Editing a minibinder against a Glomeromycetes thioredoxin-dependent peroxiredoxin

Target sequence: MSTPKIKVGDCIPDNIYFGVFNEGDEQPHKITSGEVFKGKKVVLFGIPGAYTSICSSKHLPQFVDKSEELKAKGVDKIACTAVNDPYVLREWAASHNTGNKILMLGDGEAAFHGRLGLLQKLPFAGERGLRFSMYVDDGIVKVLNIEEPGPTSYKISGPEHMLKDLSNLGL

Starting binder sequence: GLSVEEEIAFYRDMARDEMYAYRRAYERGPGVSSPEARFYGSMSDEEFYRYKQEQDEEVAEEIRRAA

This is the structural model for those sequences.
């Protein structure tokens, strides 16, 4: 297990590709981390995998439920990333009726997680993401909450913790 | 932490649900570019059930060996 490299104050690299589906797409498209973060206030949460118990029962539904409160604090975009391909993420998002509230960012090649040091190895799932949440303002990390390794750790990366963190920043 | 049995169930359920997601993706249109969607989606229901059972057994054996 590696220690995370990303820390509060760091600038997220702008040239990392995510796979995404736009409405109506038959195939996924690539967008860059620059397109996601530059000039925007983004809350991003990361999960060990779509269709895992805590992600499906708590993490994603909680961010959906709090999406309007987060936007009321000035957040432009709420996104979820995982080391899953965009096909899995699209089906998972549809099953949770996320609509346009959560942007699903597929990191299927683990480039984003790898560059930031947010990977863990899970038995029989391969390299997957640590569970985390962050607030990124114009590409600069302002809040970073990373869970302990393991597929089910979920203590500080939820939307309630993020709402408090944003308030502490004066939002 | 998870017990051995909880760990087996966690990874079995995750793998199952991802495989079904690929089958659903394939049902949207068989021209999808994902090799996983084509692999899991083109199986008959019987082929899929047997494949899943074999994978579940392999996962359980590996987790028990590592414990």
């Amino acid at each position: 297990m590696s220690t995370p490299k990303i820390k509060v104050g760091d600038c997220i690299p702008d040239n990392i590709y995510f796979g995404v589906f736009n409405e109506g797409d038959e195939q996924p498209h690539k967008i860059t981390s620059g397109e996601v973060f530059k000039g925007k206030k983004v809350v991003l949460f990361g999960i060990p995998g779509a269709y895992t118990s805590i992600c499906s029962s708590k993490h994603l539904p909680q961010f959906v439920d709090k999406s309007e409160e987060l936007k009321a604090k000035g957040v432009d975009k709420i996104a979820c990333t995982a080391v899953n391909d965009p096909y899995v993420l699209r089906e998972w998002a549809a099953s949770h009726n996320t609509g346009n509230k959560i942007l699903m960012l597929g990191d299927g090649e683990a480039a984003f997680h790898g560059r930031l040091g947010l990977l863990q190895k899970l038995p029989f799932a391969g390299e997957r993401g640590l569970r985390f949440s962050m607030y990124v303002d114009d590409g600069i990390v302002k809040v970073l909450n990373i869970e302990e390794p393991g597929p089910t750790s979920y203590k500080i990366s939820g939307p309630e913790h993020m709402l408090k963190d944003l308030s502490n920043l004066g939002l | 932490g998870l017990s051995v049995e909880e760990e087996i169930a966690f990874y079995r359920d995750m793998a199952r649900d991802e495989m079904y997601a690929y089958r659903r993706a394939y049902e949207r249109g068989p021209g999808v570019s994902s090799p996983e969607a084509r692999f899991y989606g083109s199986m008959s229901d019987e082929e899929f059930y047997r494949y899943k059972q074999e994978q579940d057994e392999e996962v359980a054996e590996e987790i028990r060996r590592a414990a």

All structures and binding outcomes here are computed predictions, and none has been checked by experiment.

If the starting design, our first incumbent, acquires E18R, which way is binding predicted to move?

Result: Sharply downward. Binder Glu18, in the first helix, forms a hydrogen bond with target Asn84 and a salt bridge with Arg128. The mutant has no reliable modelled pose, plausibly because arginine brings a positive charge up against that of Arg128.

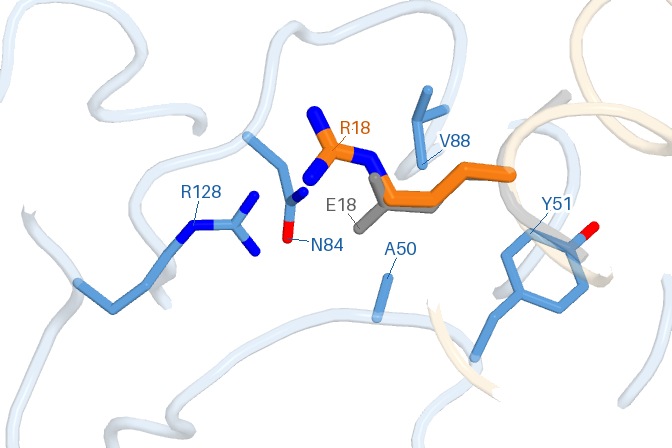
E18R near target Asn84 and Arg128, with the old side chain in gray, the new one in orange and target residues in blue. The close-ups each come from a single predicted structure, whose polar contacts are dashed; only those that persist from model to model count as bonds in the text.

Is the Y22W mutant predicted to bind less well than the incumbent?

Result: Yes, much less well. Binder Tyr22, also in the first helix, hydrogen-bonds to target Asp85 and lies against Asp85 and Val88. No convincing complex emerges with tryptophan, whose larger ring system may suit this spot less well.

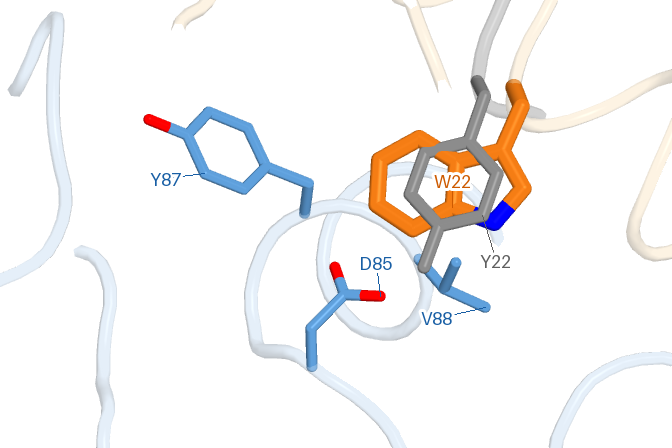
Y22W beside target Asp85, Tyr87 and Val88.

Is D17T a stronger or weaker binder than the incumbent?

Result: Far weaker, by prediction. Binder Asp17 rests against target Tyr51, and the mutant cannot be placed with confidence. Threonine branches close to the backbone, which might crowd the tyrosine or strain the binder's first helix.

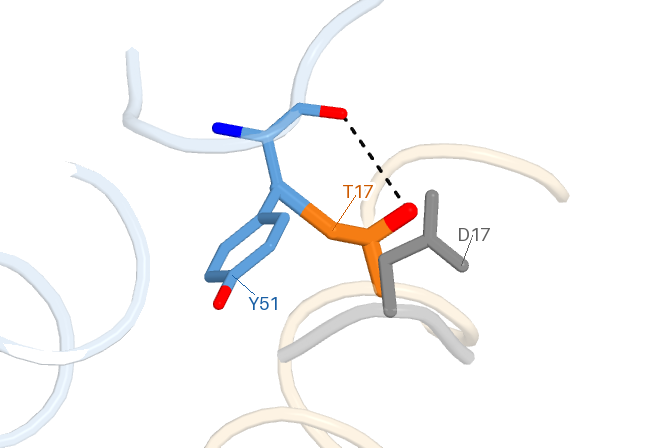
D17T next to target Tyr51.

Suppose the incumbent acquires D13Q. Where does predicted binding go?

Result: Upward. Neither Asp13 nor Gln13, in the binder's first helix, keeps a steady contact with the target. Nearby, however, binder Phe10 gains packing on target Ser53, and Met14 and Ala15 reach target Phe124, which binder Ile63 leaves. Glutamine favors helices more than aspartate does, so the benefit may come from a better-seated helix. This mutant becomes the incumbent.

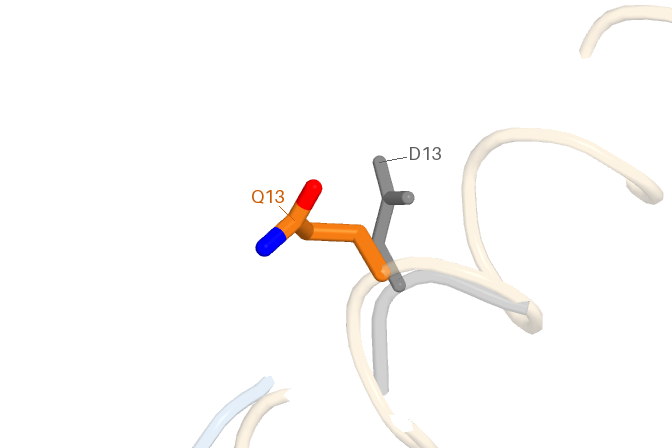
D13Q, with no target residue near enough to be drawn.

Is S33M expected to bind less well than the incumbent?

Result: Yes, by a wide margin. Ser33, in the loop after the binder's first helix, hydrogen-bonds to target Gln27 and Tyr87 through both backbone and side chain. The mutant's placement is uncertain. A nonpolar methionine may be a poor match for these polar partners.

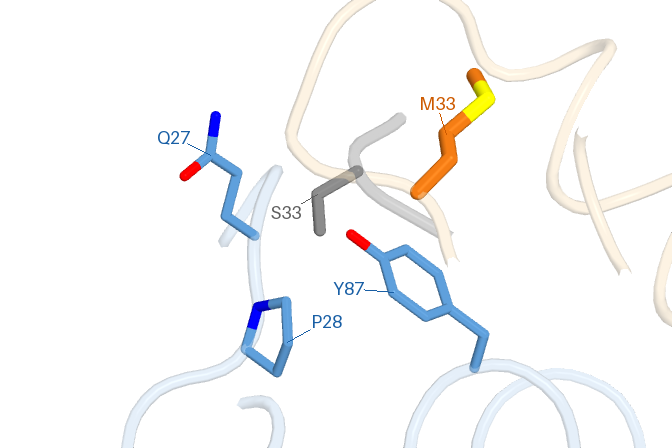
S33M near target Gln27, Pro28 and Tyr87.

Does S34W make a stronger or weaker binder than the incumbent?

Result: A much weaker one, as modelled. Ser34, in the same binder loop, sits against target Tyr87. Tryptophan yields no trustworthy pose, which suggests too little room for so large a side chain.

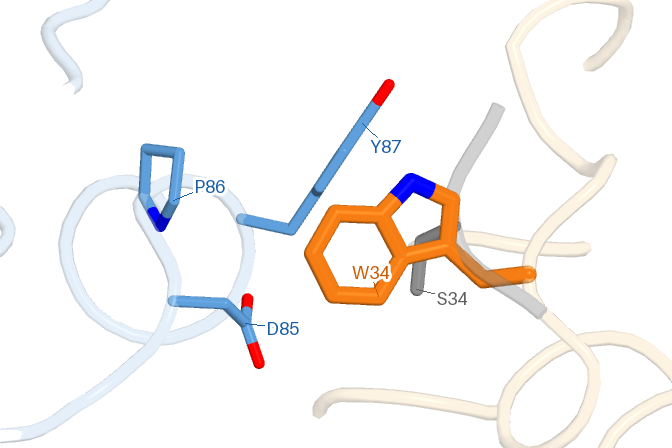
S34W beside target Asp85, Pro86 and Tyr87.

Given E62M, in which direction would the incumbent's computed binding move?

Result: Downward. Glu62, in the binder's third helix, touches target Phe124, and methionine does too. Although a nonpolar side chain would seem to suit that ring, binder Met14 and Ala15 lose their contacts with it, and Phe10 loses target Ser53. The cost appears to fall on the first helix.

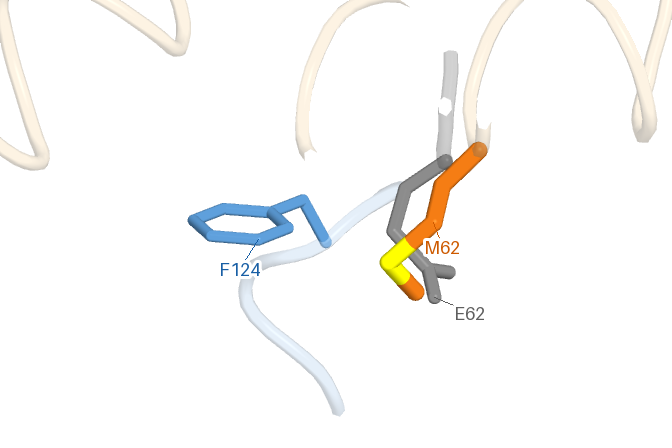
E62M next to target Phe124.

Does the E18M mutant bind less well than the incumbent?

Result: Yes, it is predicted to. Binder Glu18 now lies against target Tyr51 while pairing with Arg128. Methionine keeps Tyr51 and adds Val88, but cannot form the salt bridge. Elsewhere, binder Val32 gains contact with target Gln27 and takes over Ser33's backbone hydrogen bond to Tyr87, while binder Arg28 stops packing on target Arg90. The new packing apparently does not repay the lost charge pair.

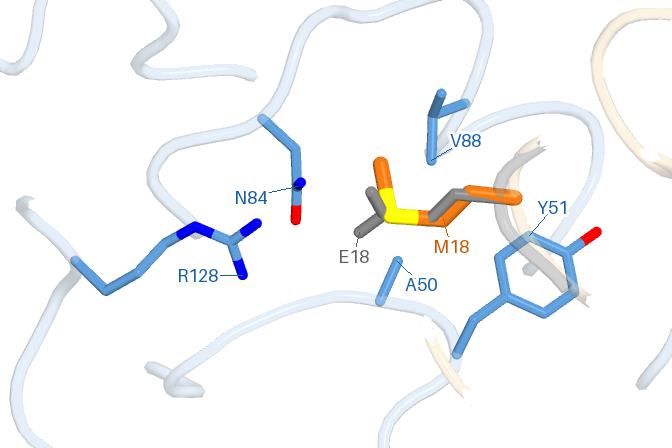
E18M among target Tyr51, Asn84, Val88 and Arg128.

Is the D17F/R28N mutant stronger or weaker than the incumbent?

Result: Its predicted binding is far weaker. Binder Asp17 touches target Tyr51, while Arg28, late in the first helix, lies against target Arg90 and Glu91 and forms a salt bridge with the latter. Phenylalanine adds bulk and asparagine removes the charge. No dependable pose results, and either edit, or both, could be responsible.

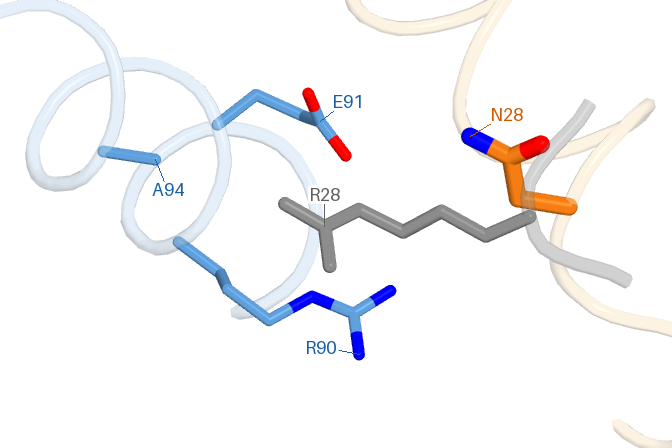
The R28N edit of D17F/R28N, near target Arg90, Glu91 and Ala94.

If the incumbent takes on R28K, which way should binding move?

Result: Steeply downward in the prediction, with no credible docked structure. Lysine keeps the positive charge with which binder Arg28 pairs with target Glu91, so charge alone seems insufficient. Arginine's reach and flat end group may matter, even with target Arg90's like charge close by.

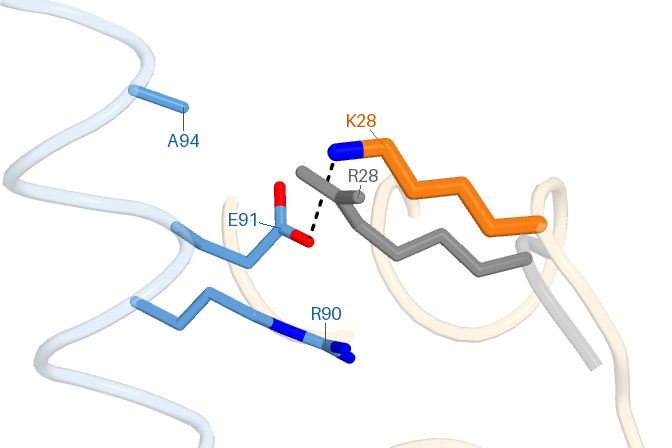
R28K near target Arg90, Glu91 and Ala94.

Is E18D predicted to bind less well than the incumbent?

Result: Yes, far less well, and its pose is unresolved. Aspartate retains binder Glu18's charge but is one carbon shorter, perhaps too short to reach target Arg128. Together with the arginine and methionine mutants, this suggests that both charge and length count.

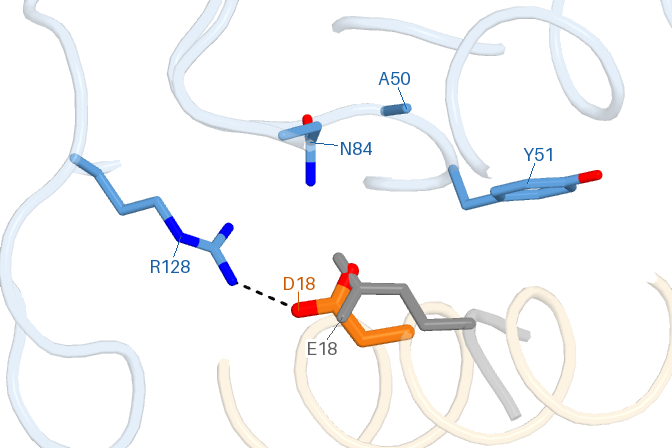
E18D near target Tyr51, Asn84 and Arg128.

With Gln13 now in place, is a Y22W mutant stronger or weaker than the incumbent?

Result: Much weaker, according to the prediction. Binder Tyr22 still meets target Asp85 and Val88 in the incumbent, and tryptophan again leaves the complex poorly defined. Gln13 does not rescue this edit.

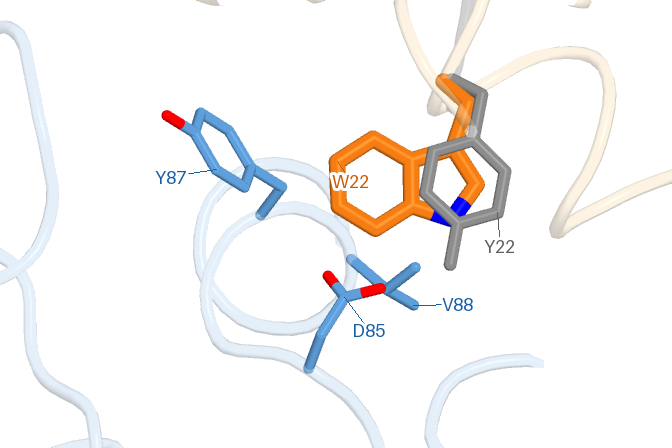
Y22W laid onto the earlier design's pose, beside target Asp85, Tyr87 and Val88.

Imagine the incumbent with R24N. Which way does modelled binding shift?

Result: Far downward. Arg24, in the binder's first helix, hydrogen-bonds to target Tyr51. Asparagine can make hydrogen bonds too, but probably cannot span the same distance, and the mutant finds no reliable placement.

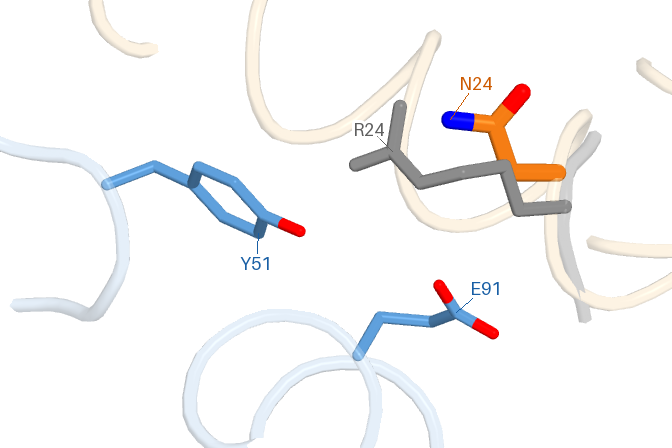
R24N near target Tyr51 and Glu91.

Is F10L/R24K expected to bind less well than the incumbent?

Result: Yes, considerably so. Binder Phe10, in the first helix, fits against target Thr52, Ser53, Pro151 and Thr152, and Arg24 bonds to target Tyr51. Leucine gives up the aromatic ring, and lysine alters the reach and geometry of the hydrogen-bond donor. The pose becomes uncertain, and the effects of the edits cannot be separated.

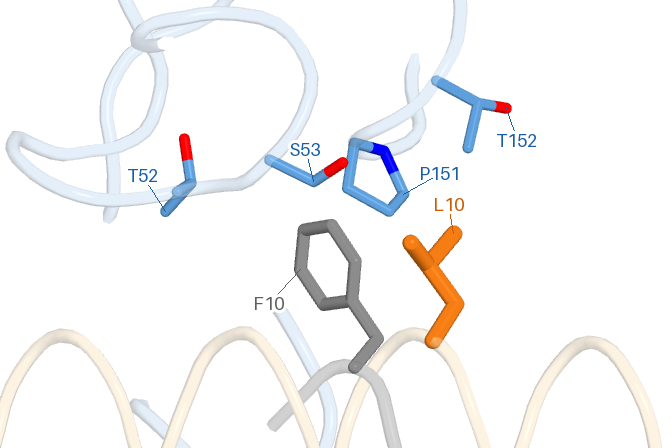
The F10L edit of F10L/R24K, among target Thr52, Ser53, Pro151 and Thr152.

Is F10Y/S33E a stronger or weaker binder than the incumbent?

Result: Far stronger, by prediction. Binder Tyr10 keeps all of phenylalanine's packing and adds a hydrogen bond to the backbone of target Pro151, as its hydroxyl allows. Binder Glu33 keeps the backbone hydrogen bond to target Gln27 and lies against that residue, but gives up serine's other hydrogen bonds, including those to Tyr87. Those bonds are thus dispensable in this mutant. Neither edit is tested alone, so the credit belongs to the pair, and both enter the incumbent.

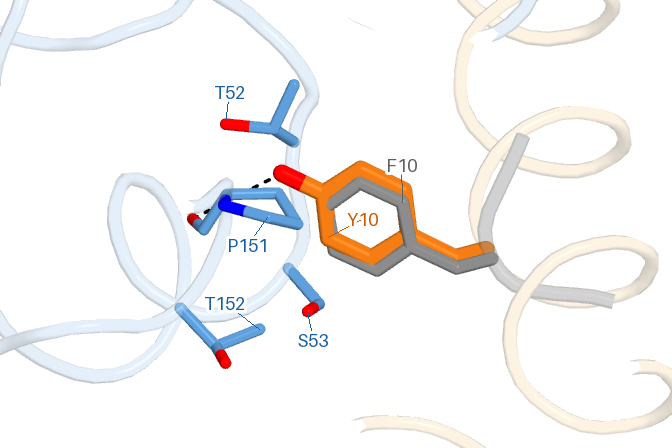
The F10Y edit of F10Y/S33E, among target Thr52, Ser53, Pro151 and Thr152.

Were the incumbent to acquire A25S, where would predicted binding go?

Result: Essentially nowhere. Ala25, in the binder's first helix, touches target Tyr87 and Glu91, while serine touches only Glu91. Either small side chain seems acceptable, and the incumbent keeps alanine.

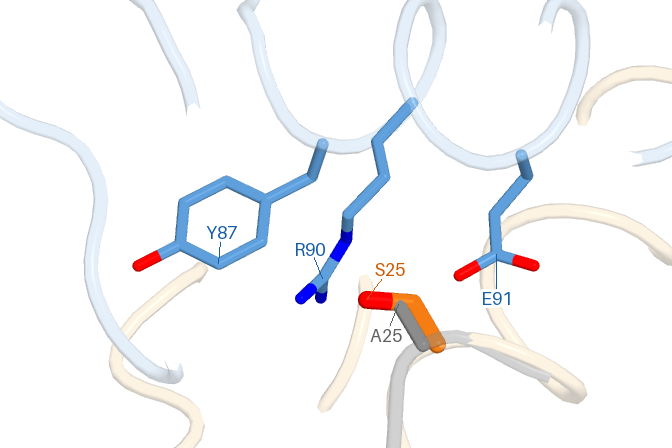
A25S near target Tyr87, Arg90 and Glu91.

Does the D17G mutant bind less well than the incumbent?

Result: No, it is predicted to bind better. Glycine only grazes target Tyr51, where binder Asp17 used to rest. Meanwhile binder Tyr11 gains packing on target Leu122, Gln13 reaches Ser53, and Glu18 recovers its hydrogen bond to Asn84. Removing the side chain may let the helix settle more snugly, which would also fit the setbacks in mutants carrying threonine or phenylalanine here. Gly17 joins the incumbent.

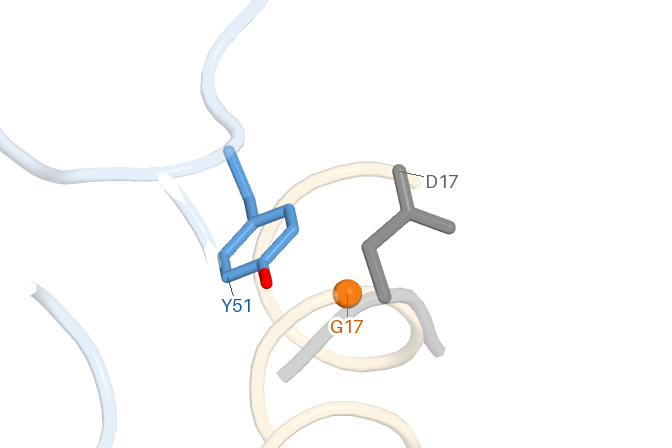
D17G next to target Tyr51.

On the incumbent that now carries Tyr10, Gln13, Gly17 and Glu33, does Y22W give a stronger or weaker binder?

Result: A weaker one in the prediction, though this time a pose holds. Binder Trp22 keeps the hydrogen bond to target Asp85 and the contact with Val88, but no longer packs on Asp85. Binder Ala21 gains Val88, while Glu33 loses its backbone hydrogen bond to target Gln27. The larger ring may disturb the neighboring loop, and tyrosine stays.

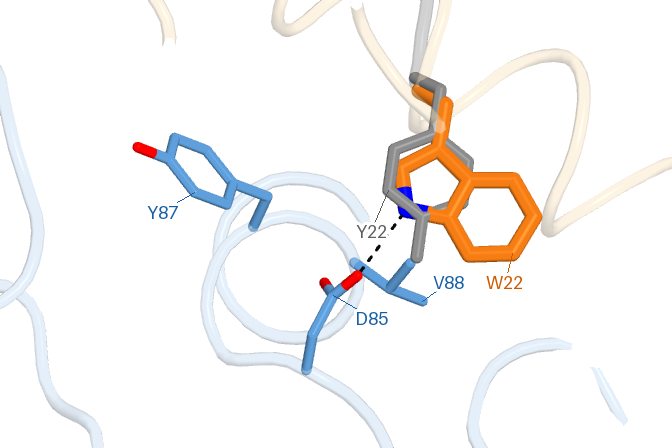
Y22W beside target Asp85, Tyr87 and Val88.

If G29N is added to the incumbent, which way is binding expected to move?

Result: It stays about level. Gly29, in the binder loop, has no lasting target contact, and asparagine merely brushes target Glu26 and Gln27. Binder Arg28 gains packing on target Glu91 without clear benefit, so the edit is not kept.

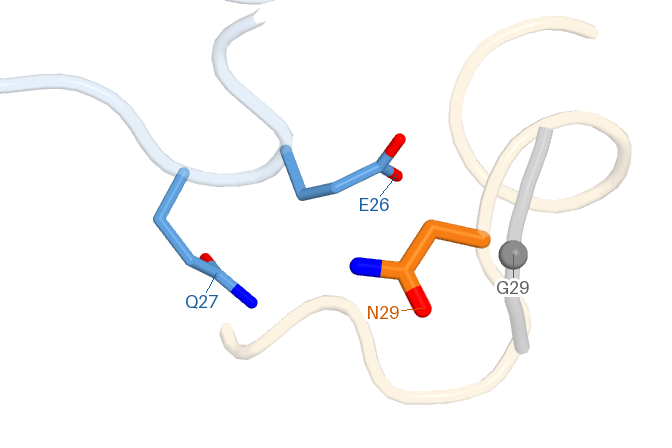
G29N near target Glu26 and Gln27.

The best design overall carries F10Y/D13Q/D17G/S33E. It has a confidently modelled interface and is predicted to bind far better than the starting design.

Final binder sequence: GLSVEEEIAYYRQMARGEMYAYRRAYERGPGVESPEARFYGSMSDEEFYRYKQEQDEEVAEEIRRAA

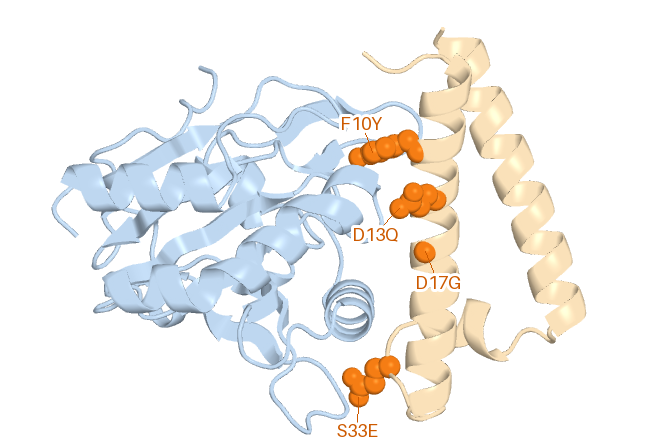
The final complex, with the target in pale blue, the binder in pale orange and side chains that differ from the start as orange spheres.

The predictions favor a binder whose first helix carries most of the interface. They favor tyrosine at position 10, packed among target Thr52, Ser53, Pro151 and Thr152 and bonded to the Pro151 backbone, though its gain is seen only together with Glu33. Glutamine is preferred at 13, where it ultimately hydrogen-bonds to the backbone of target Tyr51, and glycine at 17. Binder Tyr11, Met14 and Ala15, which go unedited, cover the target's largely nonpolar stretch from Leu122 to Ala125, helped by the third helix.

The polar contacts appear to need exact reach: binder Glu18 for target Asn84 and Arg128, Tyr22 for Asp85, Arg24 for Tyr51, and Arg28 for Glu91. In the binder loop, the predictions favor a polar residue at 33 with its backbone bonded to target Gln27, and a small one at 34 against Tyr87. Positions 25 and 29 tolerate the modest edits tried.

The predictions argue against branching or bulk at 17, tryptophan at 22 or 34, methionine at 33 or 62, and shortening Arg24 or removing or reversing Glu18's charge. Even the charge-preserving edits E18D and R28K are predicted to weaken binding greatly.